# A nanobody against region 2 of a Deinococcus sigma-70 protein

The target was an RNA polymerase sigma-70 region 2 domain-containing protein from Deinococcus, possibly just one domain of it, and the binder was a 119-residue nanobody. All structures and binding outcomes here came from computation, and none was measured.

Target sequence: MEQDLRDIFRDPSSDQALQDSAILLQGLADGDEAALCLLHRQYAGQLLTLAMRQGLSNPEQAVEDAFMLMYRSAGCFTRCALEPSIWIIGMAFWHFRRMRSDSVGSP

Starting design: QVQLVESGGGLVQAGGSLRLSCTASGRTSDLFSMAWFRQAPGKEREFLATVLLELDITYYMDSVKGRFTISRDKGKNTVYLQMDSLKPEDTAVYYCTALRAGDEGTDYWGQGTQVTVSS

Residues are numbered sequentially along each chain, not by an antibody scheme. The starting design met a largely helical face of the target with all its CDR loops. CDR1 lay against target G90, M91, W94 and R98. CDR2 reached from the target loop at A81 and L82, where framework residue F47 also rested, across to target F93 and W94. CDR3 ran along target R72 to C80 and also touched W94.

Each step was compared with the parent sequence, meaning the best design up to that point. Every edit was made in the binder.

## CDR1 and the adjacent edge of CDR2

Step 1 was F32L, in CDR1, where the phenylalanine had packed against target G90, M91 and W94. Predicted affinity fell sharply, and the variant could not be placed on the target with confidence. Glycine leaves an open patch on a helix that a flat ring can cover. Leucine is also hydrophobic, but probably lacked the size and shape to fill this space.

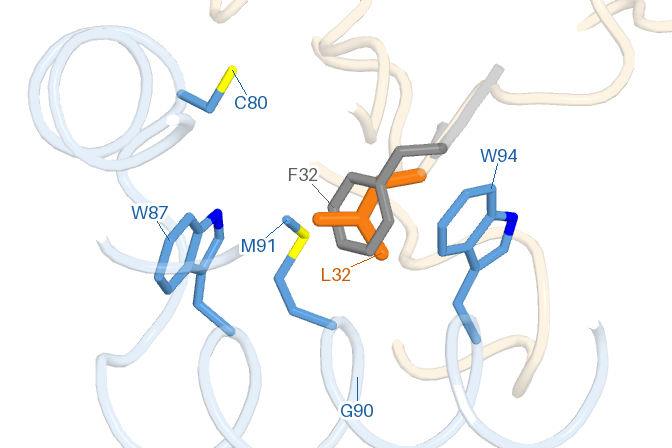
F32L near target C80, W87, G90, M91 and W94, with the old side chain in gray, the new one in orange and target residues in blue. Each close-up shows one of several predicted models, with close polar atoms joined by dashes; the description keeps to bonds found in a majority of the models.

Step 2 combined D30N+F32N. Binder D30 had formed a salt bridge with target R98, while F32 covered the patch around target G90. The pair was predicted to impair binding severely, and no reliable pose emerged. A charge was removed and a polar amide replaced the ring, so their effects could not be separated, although step 1 suggested that losing the ring could be enough.

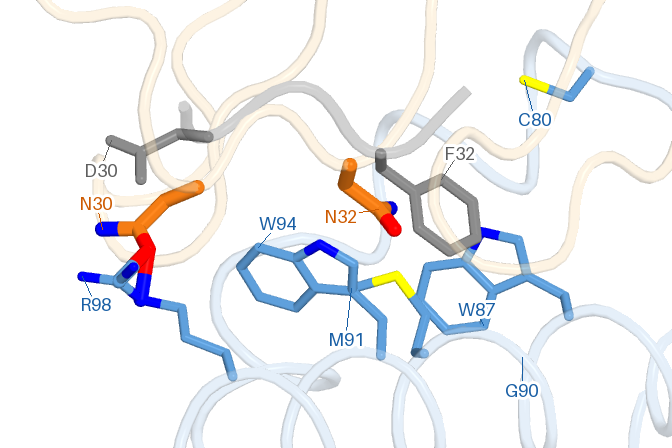
D30N+F32N with target C80, W87, G90, M91, W94 and R98.

In step 3, L55A shortened a CDR2 side chain that had rested on target G90 and F93. Predicted affinity was essentially unchanged, and the parent sequence was kept. Alanine still touched target F93 but no longer G90, suggesting that the extra reach of leucine contributed little.

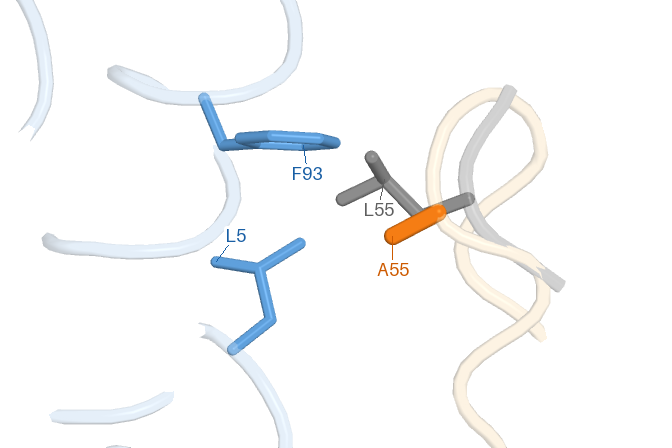
L55A beside target L5 and F93, with the old binder laid onto the new pose.

Step 4 made L31Q+F32V in CDR1. Binder L31 had hydrogen-bonded through its backbone to target W94, the same residue that F32 leaned on. Predicted affinity decreased steeply, leaving the binding geometry uncertain. The glutamine's share was unknown, but valine is even shorter than leucine and plausibly left the ring's space unfilled.

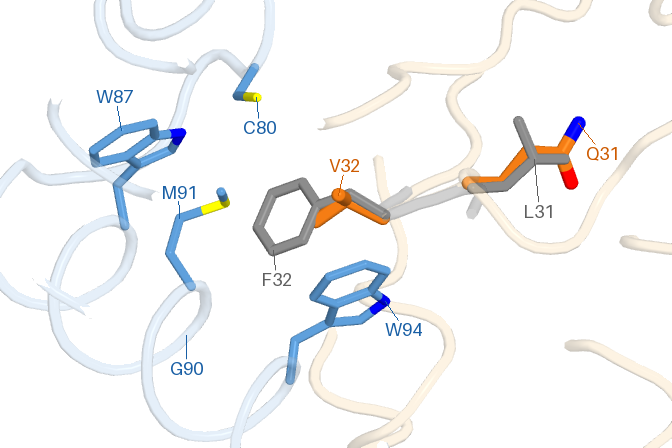
L31Q+F32V laid onto the earlier design's pose, with target C80, W87, G90, M91 and W94.

## Around target C76 to L82

Step 5, L99R, replaced a CDR3 leucine that had packed against target C76 and C80. A large fall in predicted affinity followed, and the model found no trustworthy arrangement of the complex. Arginine probably fitted poorly because it brought a long, charged side chain to a nonpolar spot, close to the positive charge of target R79.

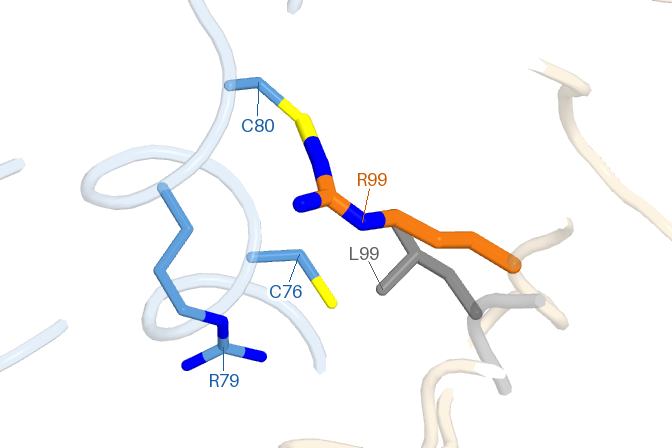
L99R with target C76, R79 and C80.

Step 6 was Y59H in CDR2, where the tyrosine had lain on target A81 and L82. The edit was predicted to leave binding about the same, and it was not carried forward. Histidine only grazed target E83, while binder A101 picked up a contact with target M91. Either the tyrosine's packing was worth little or the new contact made up for it.

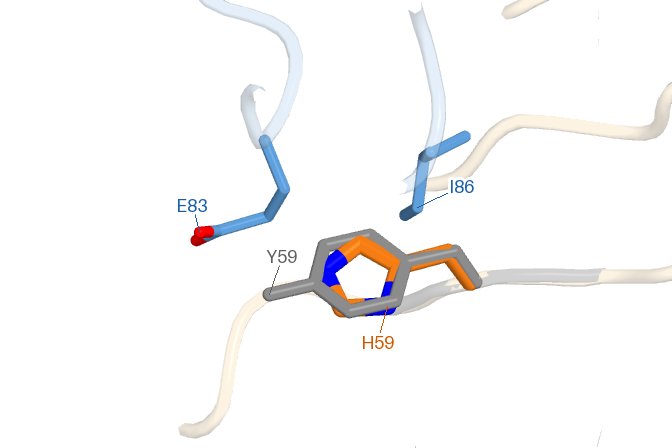
Y59H near target E83 and I86, with the old binder laid onto the new pose.

With T50N, step 7 changed a CDR2 threonine that had touched target L82. Predicted affinity held roughly level, so the parent sequence stayed. The asparagine instead hydrogen-bonded to the backbone of target C80, apparently an even trade of a small nonpolar contact for a polar one.

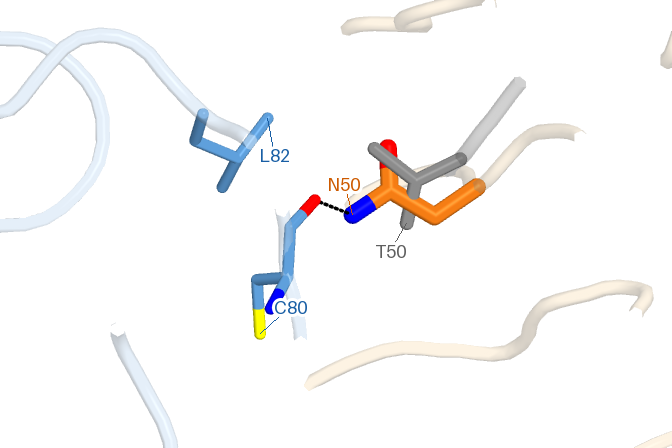
T50N beside target C80 and L82.

## Contacts spread across the CDR loops

Step 8 tested L55Y at the CDR2 leucine lying against target G90 and F93. This was predicted to impair binding, and the variant had no dependable pose. Since alanine had been tolerated here, the likely difficulty was accommodating a large, rigid ring.

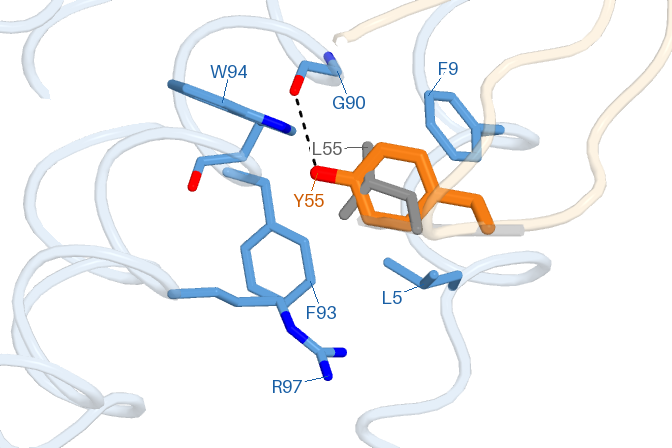
L55Y among target L5, F9, G90, F93, W94 and R97.

Step 9 was S29T in CDR1, where the serine's backbone had hydrogen-bonded to target R98. There was no appreciable change in predicted affinity, and the edit was set aside. Threonine made only marginal contact with that arginine, so the original bond seemed dispensable.

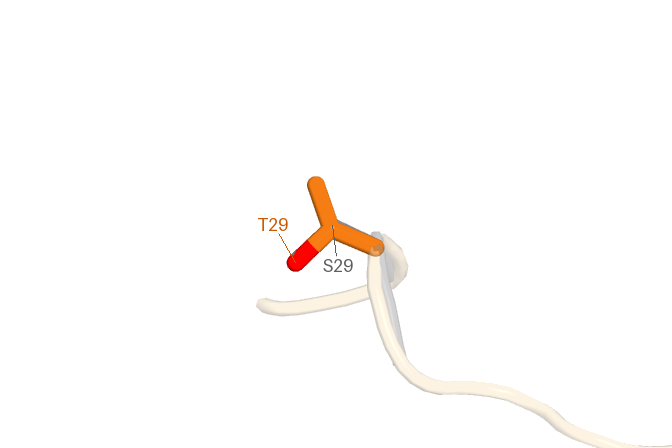
S29T with the old binder laid onto the new pose and no target residue close enough to be drawn.

Step 10 paired Y59I+A101P. In CDR2, Y59 had covered target A81 and L82, and in CDR3, A101 had touched target W94. Predicted affinity rose greatly, and the variant became the parent sequence. Isoleucine packed on target I86, and proline contacted target M91 as well as W94, while the salt bridge from binder D30 to target R98 disappeared. Proline may have both filled a hydrophobic space and stiffened CDR3, but neither edit was tested alone on the starting design, so the gain belonged to the pair.

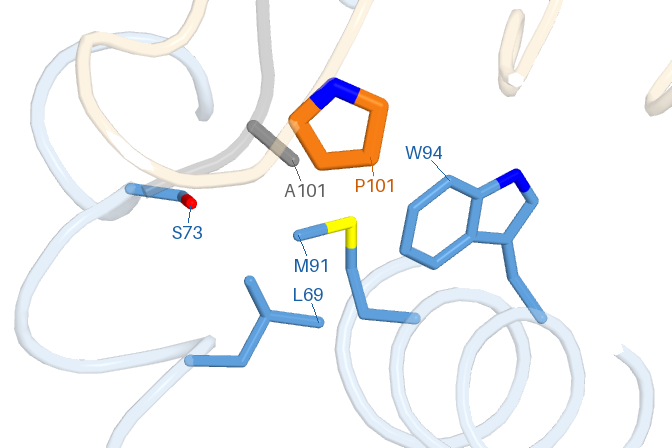
A101P with target L69, S73, M91 and W94.

Step 11, D107P, replaced a CDR3 aspartate that had packed against target R79 and formed a salt bridge with it. Predicted affinity decreased. Proline kept the packing but could not pair with the charge. Binder T106 gained a backbone hydrogen bond to target R79, while binder S29 and L31 lost theirs to target R98 and W94. The missing salt bridge was a likely cause, perhaps compounded by the shift in CDR1.

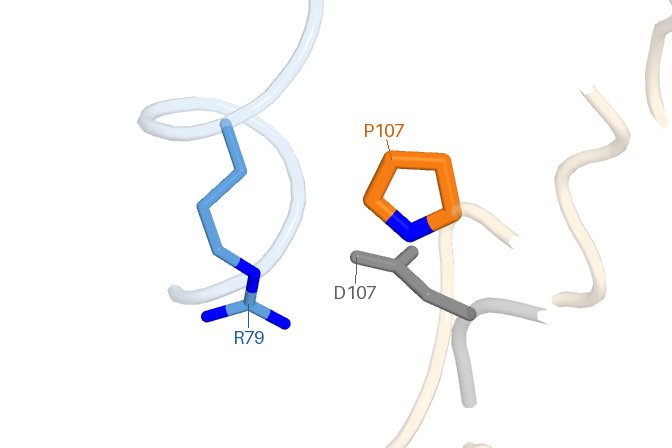
D107P beside target R79.

## CDR2 beside target F93 and W94

Step 12 was L55F. In the current parent sequence, this leucine packed on target F9 and F93. The phenylalanine was predicted to impair binding. It retained only the F93 contact, and binder I57 also lost touch with target F9. The backbone hydrogen bond to target W94 passed from binder L31 to D30. As with tyrosine, an aromatic ring seemed too bulky here and may have displaced the loop.

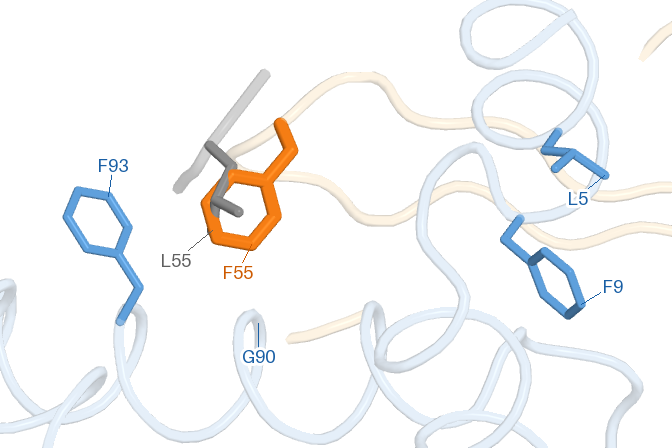
L55F with target L5, F9, G90 and F93.

In step 13, E54D shortened a CDR2 glutamate that had lain against target W94 and R97. Predicted affinity increased, and the edit joined the parent sequence. The aspartate packed on target F93 and formed a salt bridge with target R98, and binder D30 gained a backbone hydrogen bond to target W94. The charge was the same, so the shorter side chain probably positioned it better near the target's arginines.

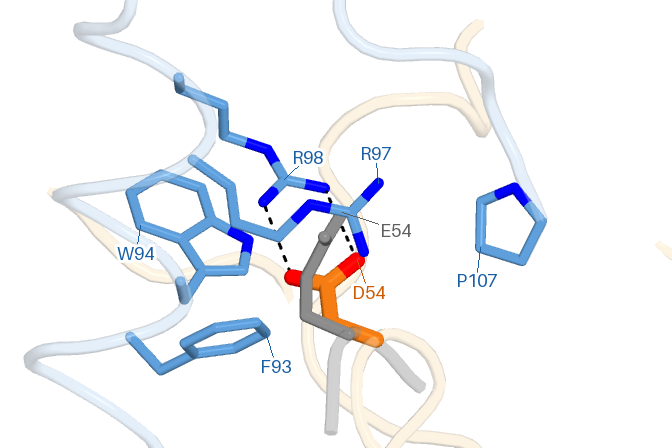
E54D with target F93, W94, R97 and R98.

## CDR3 along target R72 to C80

Step 14 combined D56Y+E104F. Binder D56, in CDR2, had only brushed target E2, while E104, in CDR3, had shared a backbone-to-backbone hydrogen bond with target R72. Together the edits lowered predicted affinity. The tyrosine found no lasting partner, and the phenylalanine kept the bond to target R72 and added a backbone bond to target R79. These contacts did not explain the decline. Replacing acids with possibly exposed rings near a positively charged surface may have been costly, but neither edit could be singled out.

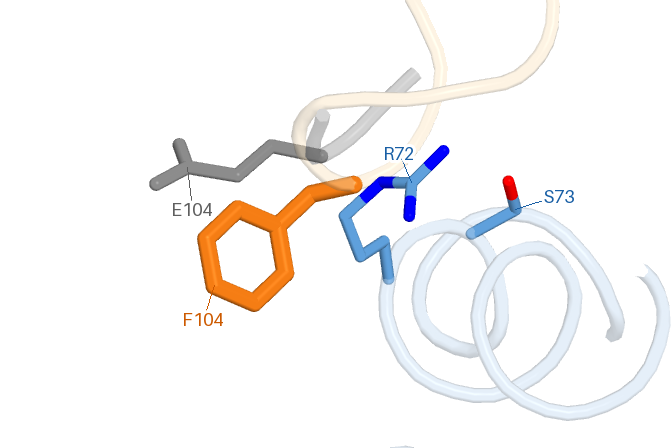
E104F beside target R72 and S73.

Step 15 made L99F at the CDR3 leucine, which by then packed on target C76. Predicted affinity fell, even though phenylalanine kept that contact and also reached target M91. The contacts alone gave no reason for this. Taken with L99R, the result suggested a snug site that suited leucine better than larger side chains.

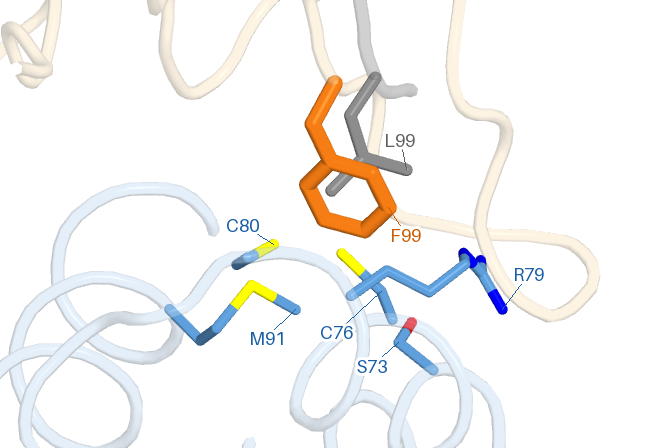
L99F among target S73, C76, R79, C80 and M91.

Step 16 was D107Y, at the aspartate that packed on and charge-paired with target R79. It was predicted to impair binding. Tyrosine still lay against the arginine but made no salt bridge, and a restored bridge between binder D30 and target R98 did not compensate. Proline and tyrosine had both preserved packing and removed the charge, which pointed to the charge as the important feature.

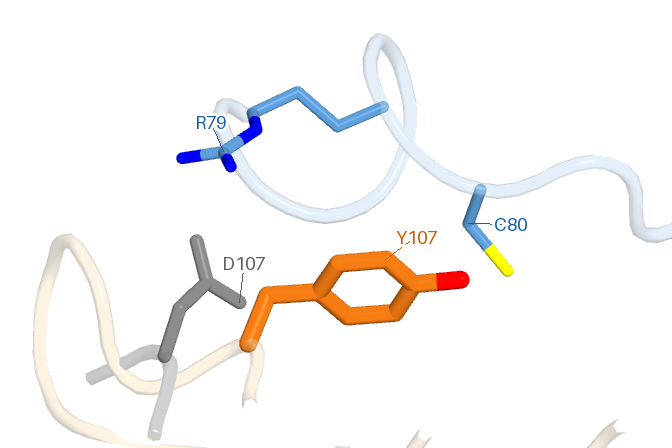
D107Y with target R79 and C80.

## CDR2 beside the target loop

Step 17, I59S, replaced the CDR2 isoleucine, which at this stage packed on target L82. The edit was predicted to improve binding and was carried forward. Serine hydrogen-bonded to the backbone of target A81, binder F32 gained packing on target C80, and binder T50 gained packing on target A81. Binder S29 moved its backbone bond from target R98 to R97, and binder D54 lost its salt bridge to R98. A small hydroxyl-bearing side chain probably let the nanobody settle closer to the loop while bonding to its backbone.

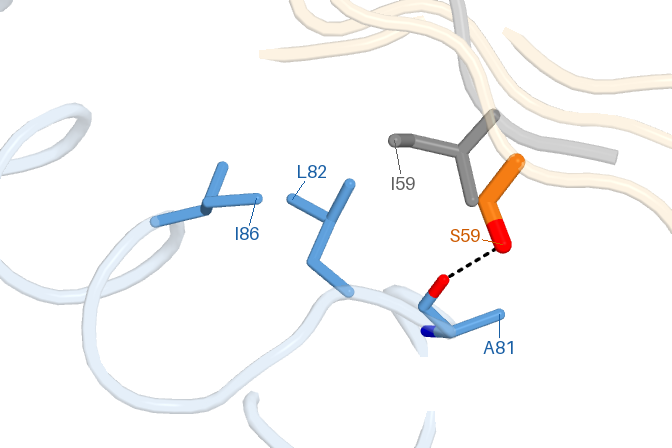
I59S beside target A81, L82 and I86.

## The whole interface

The best design overall was the product of step 17, which differed from the start by E54D+Y59S+A101P. Its predicted affinity was far higher than the starting design's, and its interface was modelled with confidence.

Final design: QVQLVESGGGLVQAGGSLRLSCTASGRTSDLFSMAWFRQAPGKEREFLATVLLDLDITSYMDSVKGRFTISRDKGKNTVYLQMDSLKPEDTAVYYCTALRPGDEGTDYWGQGTQVTVSS

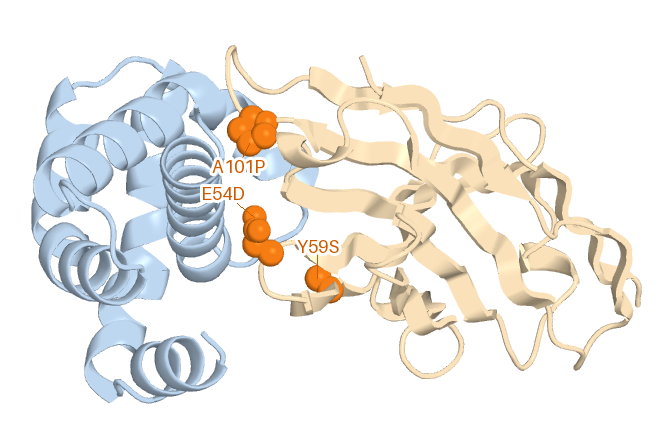
The whole final complex, with the target in pale blue, the binder in pale orange and side chains that differ from the start as orange spheres.

The predictions favored a hydrophobic center built on phenylalanine at binder position 32, which ended up against target C80, L82, W87, G90, M91 and W94. Beside it, they favored leucine at 99 on target C76 and C80. Proline at 101 packed on target L69, M91 and W94, though its benefit was seen only as part of a pair.

Around this center, they favored short acidic side chains facing arginines: binder D107 with target R79, and binder D54, finally paired with target R97. At the target loop, serine at binder position 59 was preferred to isoleucine and bonded to the A81 backbone. The CDR3 backbone at 102, 104 and 105 supplied further hydrogen bonds along target R72 to R79. Threonine at 29, asparagine at 50 and alanine at 55 were tolerated without a predicted gain.

The predictions argued against smaller or polar replacements for binder F32, arginine or phenylalanine at 99, aromatic rings at 55, loss of the charge at 107, and exchanging the acids at 56 and 104 together for aromatics. Overall, they favored close fit and well-placed charge over added bulk.